# Mutating a minibinder against an HK97 gp10 family phage protein

The target was an HK97 gp10 family phage protein from Microbacteriaceae, possibly a single domain of it. Its site comprised several helices, an exposed strand and the adjoining loops.

Target sequence: MAQTSGWRGDEFAKLSAVGAASGLTKAAEFLRGQSVPLVPVDRGDLEDSASVQPATVSDLEATVSYDTPYAVIQHERLDFHHSEGQAKYLEGPLEENRGTLQELIATEVRRATGG

Starting binder: QRRRRRRLRRLLEEALERARRRREERRRRGPAEAAEFPDGFHLVLDPELNEDGSVELYAEPVPAQ

Predicted structure:
Amino acid sequence: MAQTSGWRGDEFAKLSAVGAASGLTKAAEFLRGQSVPLVPVDRGDLEDSASVQPATVSDLEATVSYDTPYAVIQHERLDFHHSEGQAKYLEGPLEENRGTLQELIATEVRRATGG
Amino acid sequence: QRRRRRRLRRLLEEALERARRRREERRRRGPAEAAEFPDGFHLVLDPELNEDGSVELYAEPVPAQ
């Protein structure tokens, strides 16, 4: 089952892109879940403001969004100018979970292509 | 078999190249300043897919526009 011998080339490439988009979206959802507890300014408002924009097959980008300026302002005052980057509370979970996120995407590509 | 597998990923590689170009454009602007995040920000995630099936993931923050 490593390869679906009945598939045409353009269909396999399209399914691979579908899998990558799905996996990237799931990785974004996972990262959001790991990031939210690290930004506990206003758990109700911040948690509700966090959202994921899914990836598409033509634009393999997903986004995790925080729509409140308070999350940004607090992060910038604590770490932005002197110790780390403004995305530390997102970059930290990314670094800690890099392998998991990358495997999530790889798994979805395999699943979409029958592998 | 390896040739067929690589050929079948051609459309995926083009999508990855588009994502890479957008990432490079964002980086040429440099790190975002605080004034560029008036309504929050979002983290843009995009991947590289290697021939062996492994994935490299890139992420960087951009202003929510």

The 65-residue binder met this site with a helix and two strands. Every structure and binding outcome here was computed, and none was measured. Each mutant was compared with the parent, the best design up to that point.

## V44M

Val44, on the binder's first strand, lay against target Glu61 and Thr63. Introduced into the parent, V44M produced no net change in predicted binding and was not kept. Methionine touched only Glu61, and binder Arg26 lost its salt bridge to that residue. The longer side chain apparently offered no advantage.

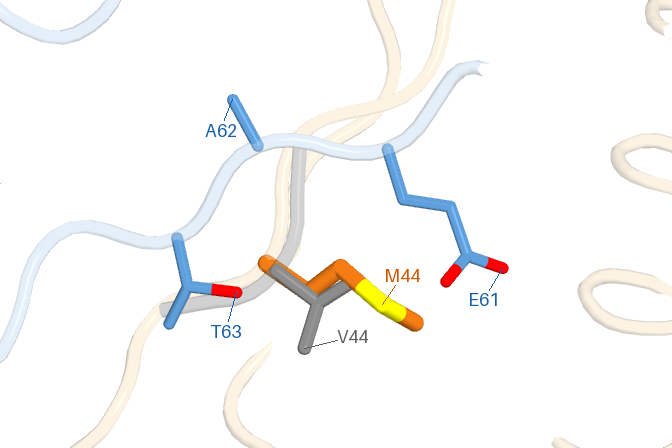
V44M beside target Glu61, Ala62 and Thr63, with the old side chain gray, the new one orange and target residues blue. Dashes in these pictures mark polar contacts in a single prediction; the discussion ignores those that don't recur across predictions.

## F41L

Binder Phe41 formed a backbone hydrogen bond with target Tyr66 and nestled among Tyr66, Val72, Tyr89 and Leu90. With F41L, predicted binding improved, and the mutant became the parent. Leucine kept the backbone bond and traded Tyr66 packing for target His75, while binder His42 gained a hydrogen bond to target Asp67. The smaller hydrophobic side chain probably fitted this pocket more comfortably.

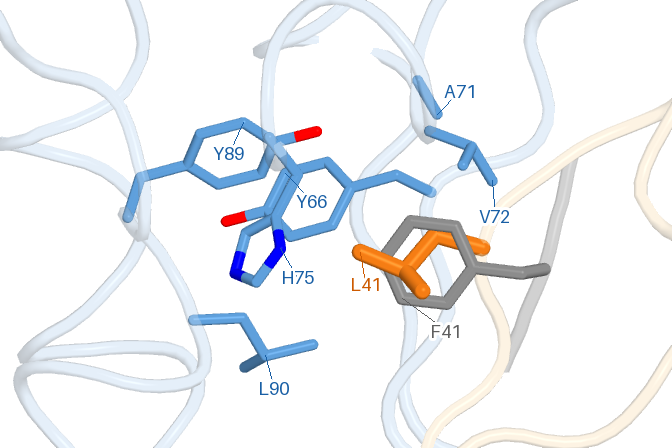
F41L among target Tyr66, Val72, His75, Tyr89 and Leu90.

## R22V

Arg22, on the binder's helix, formed salt bridges with target Asp59 and Glu61. The computed verdict on R22V was an impaired binder. Valine made no lasting contact, and binder Ala15 left target Leu60. This acidic loop likely needed the reach and positive charge of arginine.

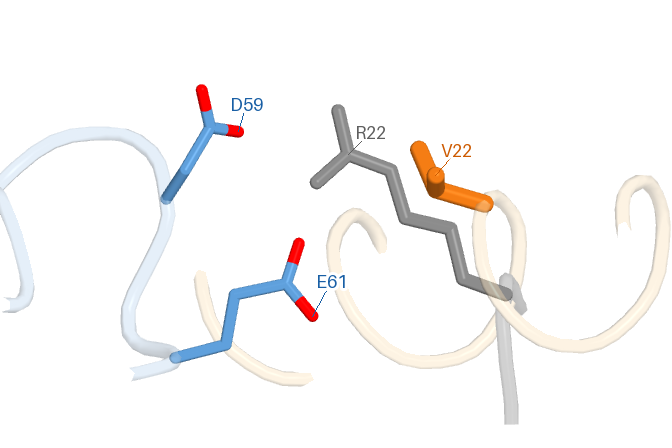
R22V facing target Asp59 and Glu61.

## P47M

Pro47, in the binder's first strand, rested on target Leu24 and Leu60. P47M produced a predicted gain in binding and was carried forward. Methionine gave up Leu60 but contacted target Ala20, Leu24 and Ile105. Its long, flexible side chain plausibly reached further into the hydrophobic surface between the helices.

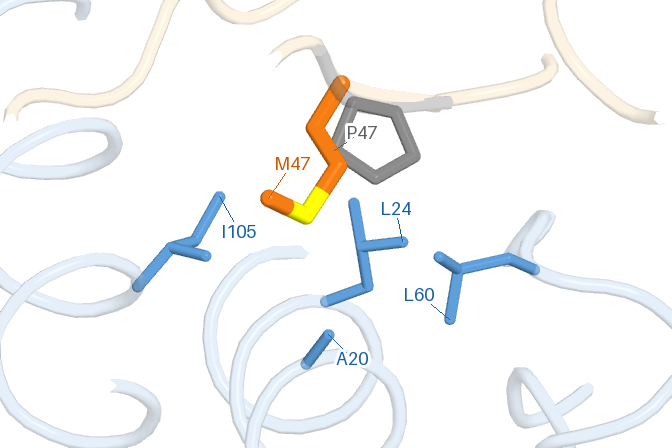
P47M near target Ala20, Leu24, Leu60 and Ile105.

## P38E, H42E and L43K

Binder loop residue Pro38 grazed target Pro69, and His42 hydrogen-bonded to target Ser65 and Asp67. Binder Leu43 paired its backbone with target Val64 and leaned on Leu90. With all three mutations, predicted binding deteriorated sharply, and no reliable pose emerged. A lysine in a hydrophobic patch and a glutamate beside Asp67 were both plausible causes, but their effects could not be separated.

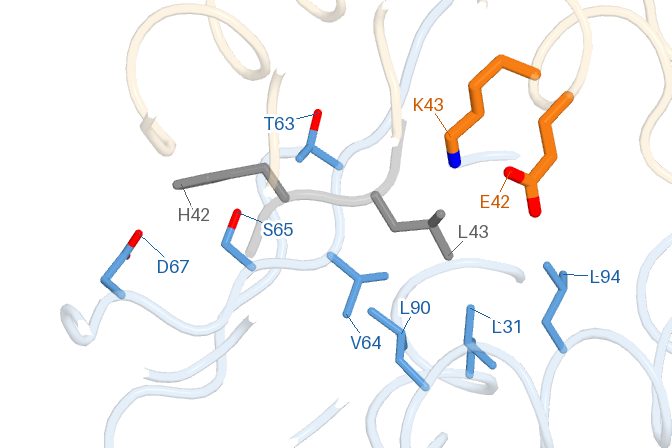
H42E and L43K laid onto the parent's pose, near target Val64, Ser65, Asp67 and Leu90.

## H42K

Binder His42 lay against target Ser65 and hydrogen-bonded to it and Asp67. The verdict on H42K was a weaker predicted binder. Lysine made neither bond and touched only target Thr63, while binder Leu45 lost target Leu31. A flexible amine seemed a poor substitute for the ring's well-placed hydrogen-bonding atoms.

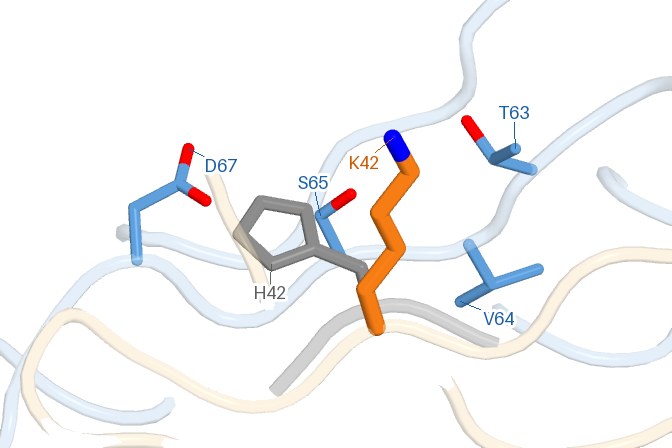
H42K beside target Thr63, Ser65 and Asp67.

## D46Y

Asp46, on the binder's first strand, sat near the like charge of target Glu61. Introduced into the parent, D46Y produced a loss in predicted binding. Tyrosine only brushed target Leu24, Leu60 and Glu61, and binder His42 lost its bond to target Asp67. Removing the apparent repulsion did not help, and the local contacts left the reason unclear.

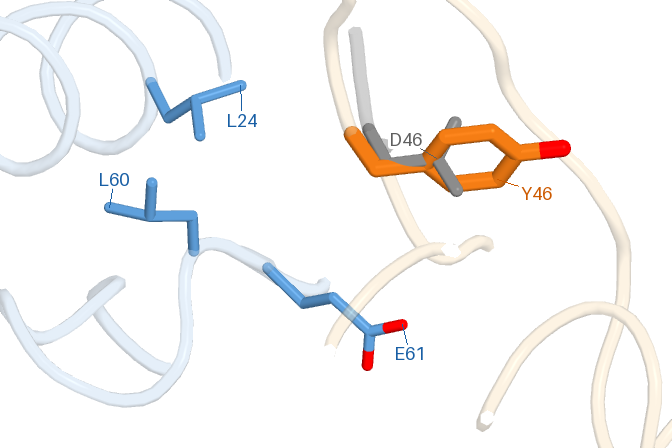
D46Y near target Leu24, Leu60 and Glu61.

## L8F, L49F and A64L

Leu8, on the binder's helix, touched target Lys14, whereas strand residue Leu49 and loop residue Ala64 had no persistent partners. With the three mutations, predicted binding improved, giving a new parent.

The pose shifted. Binder Phe8 lay against target Asp10 and Lys14, and both it and binder Arg9 made backbone hydrogen bonds to Asp10. Binder Phe49 reached target Val109, while Leu64 skimmed target Glu76. The binder also lost contacts with target Leu31, Asp67 and Val72. Added aromatic packing may have outweighed these losses, but no single mutation could be credited.

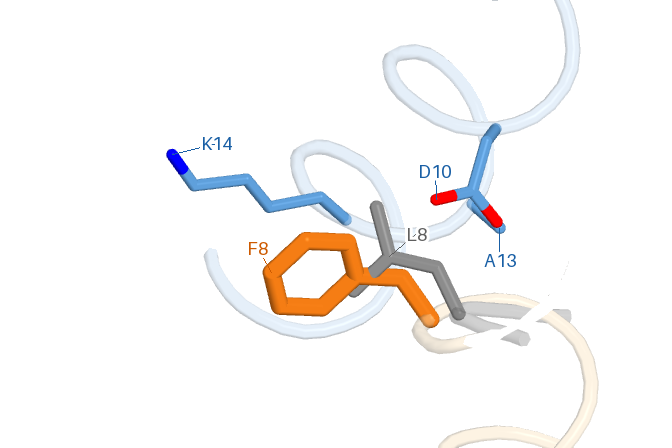
L8F near target Asp10, Ala13 and Lys14, with the old binder laid onto the new pose.

## H42K in the shifted pose

Binder His42 now hydrogen-bonded only to target Ser65. The computed verdict on H42K in this parent was a severely impaired binder. Lysine touched Ser65 without bonding to it, and binder Val55 lost its backbone bond to target Gln102. Both lysine mutants thus suggested that the Ser65 bond mattered.

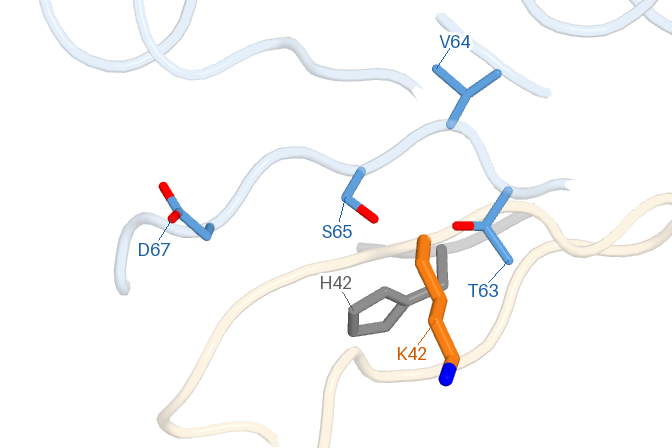
H42K alongside target Thr63, Val64, Ser65 and Asp67.

## A34P

Binder loop residue Ala34 had no regular contact with the target. A34P produced no net change in predicted binding, so the parent stood. Proline and binder Phe37 both gained contact with target Val72, but this peripheral packing apparently added little.

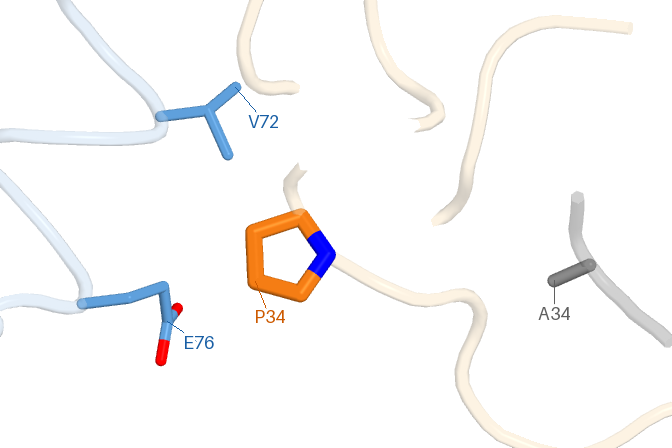
A34P near target Val72 and Glu76, with the old binder laid onto the new pose.

## D46S

Binder Asp46 still lay close to target Glu61. With D46S, predicted binding deteriorated. Serine made only glancing contacts. Binder Leu57 gained a backbone bond to target Arg98, but the backbone bonds to target Asp10 and Gln102 disappeared. Since both large and small replacements fared worse, aspartate may have supported the binder's own conformation.

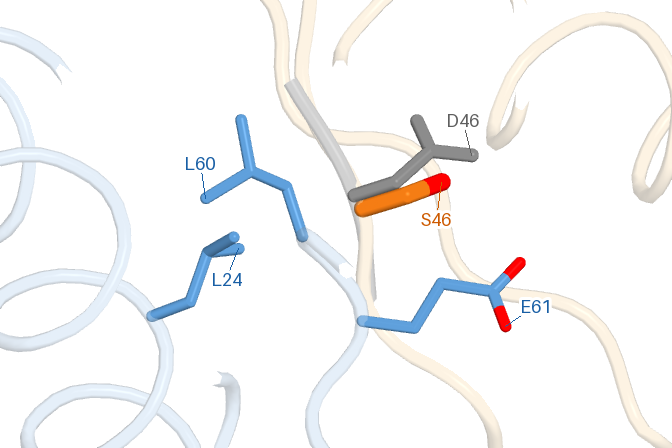
D46S near target Leu24, Leu60 and Glu61.

## L41H

Binder Leu41 paired its backbone with target Tyr66 and sat among Tyr66, His75, Tyr89 and Leu90. The verdict on L41H was a poorer predicted binder. The pose moved, and histidine exchanged those contacts for a hydrogen bond to target Glu91. The binder's bonds to target Asp10 also went. A polar ring probably suited this largely hydrophobic pocket poorly.

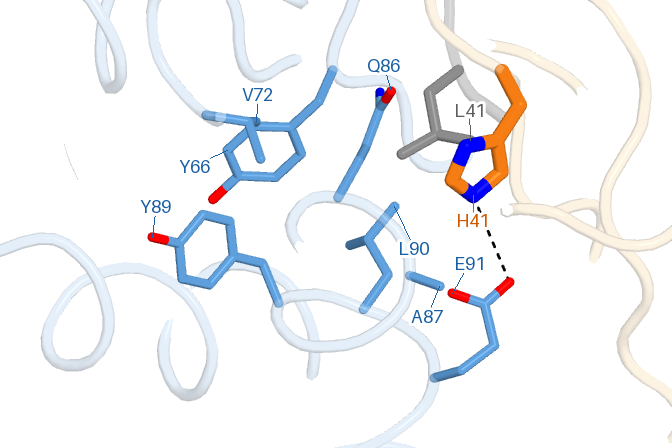
L41H among target Tyr66, Tyr89, Leu90 and Glu91.

## R5F, P38R and D46S

On the binder, helix residue Arg5 grazed target Gly6 and Asp10, Pro38 had no stable partner, and Asp46 neighboured target Glu61. Together, the mutations produced a predicted loss in binding. None of the new side chains made a firm contact, and the bonds to target Asp10 vanished. D46S had done similar damage alone, so the other two could not be blamed.

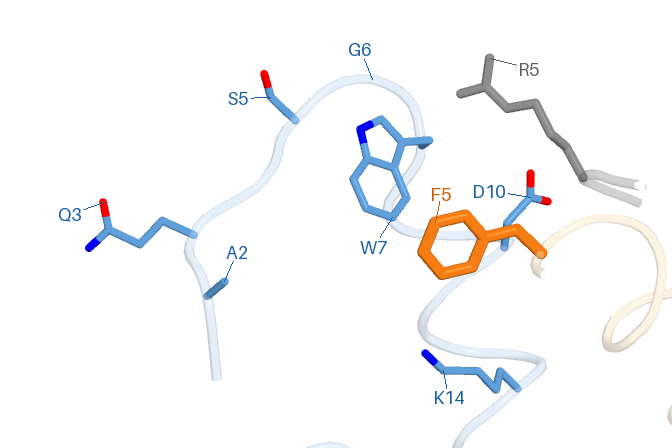
R5F near target Gly6, Trp7 and Asp10.

## R5F, F8I and D46S

Binder Phe8 engaged target Asp10 and Lys14, Arg5 brushed target Gly6 and Asp10, and Asp46 lay near target Glu61. With these three mutations, predicted binding fell steeply. Binder Ile8 scarcely reached target Ala13, Phe5 had no lasting contact, and the backbone bonds to target Asp10 and Gln102 were lost. Removing the ring at position 8 may have compounded the cost of D46S, although it was not tested alone.

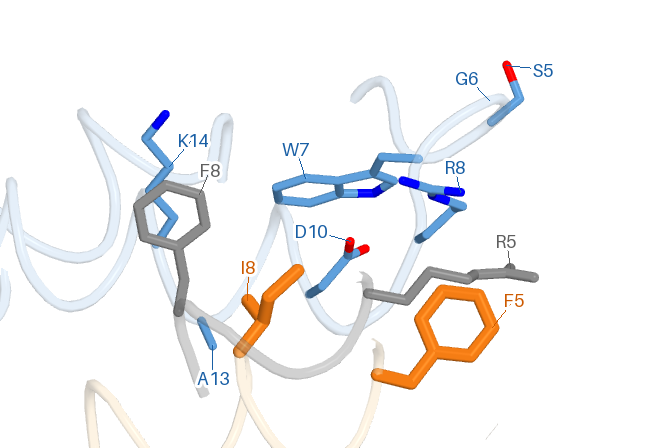
F8I and R5F near target Gly6, Asp10, Ala13 and Lys14.

## L41I

Binder Leu41 filled the pocket lined by target Tyr66, His75, Tyr89 and Leu90. The computed verdict on L41I was an impaired binder. Isoleucine preserved the backbone bond to Tyr66 but packed against Leu90 alone. Branching nearer the backbone probably kept it from the other walls, suggesting that shape mattered alongside hydrophobicity.

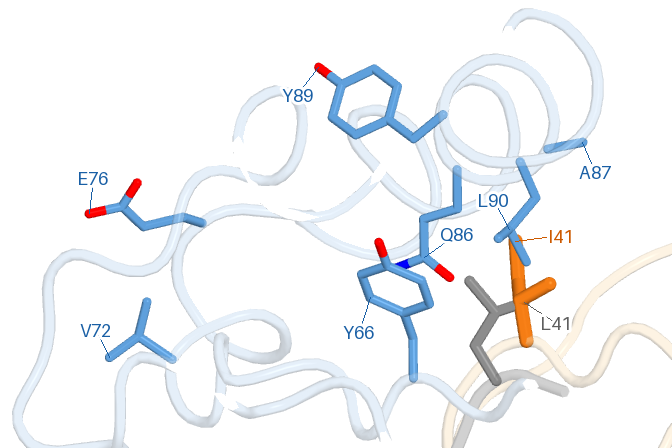
L41I among target Tyr66, Val72, Tyr89 and Leu90.

## F8I, A19L and E56Y

Binder Phe8 rested on target Asp10 and Lys14. Ala19, further along the helix, skimmed target Leu60 and Glu61, and second-strand Glu56 grazed target Gln102. Introduced into the parent, the three mutations produced a large predicted loss in binding.

Binder Leu19 settled against Leu60 and Glu61, but Ala15 lost target Ser58 and Leu60, and Tyr56 stayed marginal. Binder Ile8 touched target Gly9, Asp10 and Ala13, yet both backbone bonds to Asp10 disappeared. The helix may have been seated less well, though no one mutation was shown responsible.

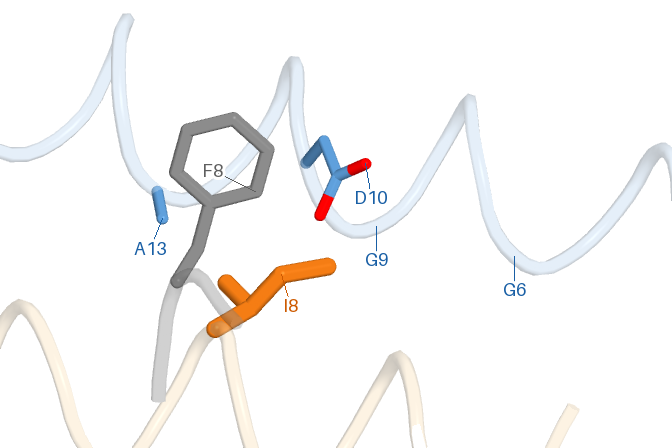
F8I near target Gly9, Asp10 and Ala13, with the old binder laid onto the new pose.

## The best design and what the target wants

The best design carried L8F, F41L, P47M, L49F and A64L. It was predicted to bind far better than the starting binder, with a confidently modelled interface.

Final binder: QRRRRRRFRRLLEEALERARRRREERRRRGPAEAAEFPDGLHLVLDMEFNEDGSVELYAEPVPLQ

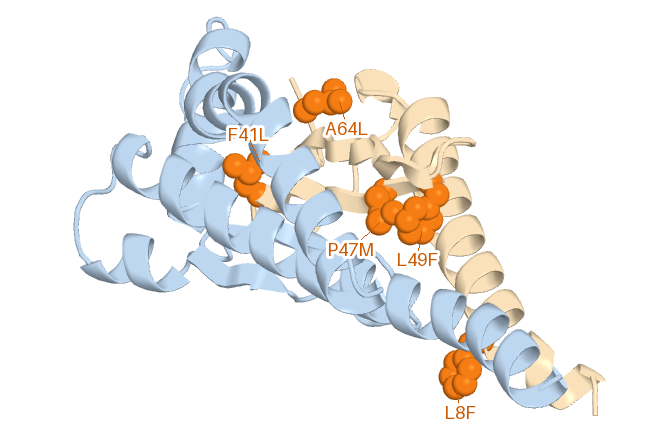
The final complex, with the target pale blue, the binder pale orange and side chains differing from the start as orange spheres.

The predictions favored a binder strand whose positions 41, 43 and 45 paired with the backbone of target Tyr66, Val64 and Ala62, and whose hydrophobic side chains faced the helices. Leucine suited binder position 41 better than phenylalanine, isoleucine or histidine. Methionine suited position 47, against target Ala20 and Leu24. On the binder's second strand, Val55, Leu57 and Ala59 covered target Leu94, Leu101, Ile105 and Ala106, though they were never varied.

Among polar contacts, the predictions favored binder His42 opposite target Ser65 and Arg22 opposite target Asp59 and Glu61. Phenylalanines at binder positions 8 and 49 were favored only as part of a combined change.

The changes to avoid, by these predictions, were lysine at binder position 42, loss of the arginine at 22, and replacement of Asp46 with tyrosine or serine despite its acidic neighbour. Combinations that put charges at 42 and 43, or isoleucine at 8, also fared badly.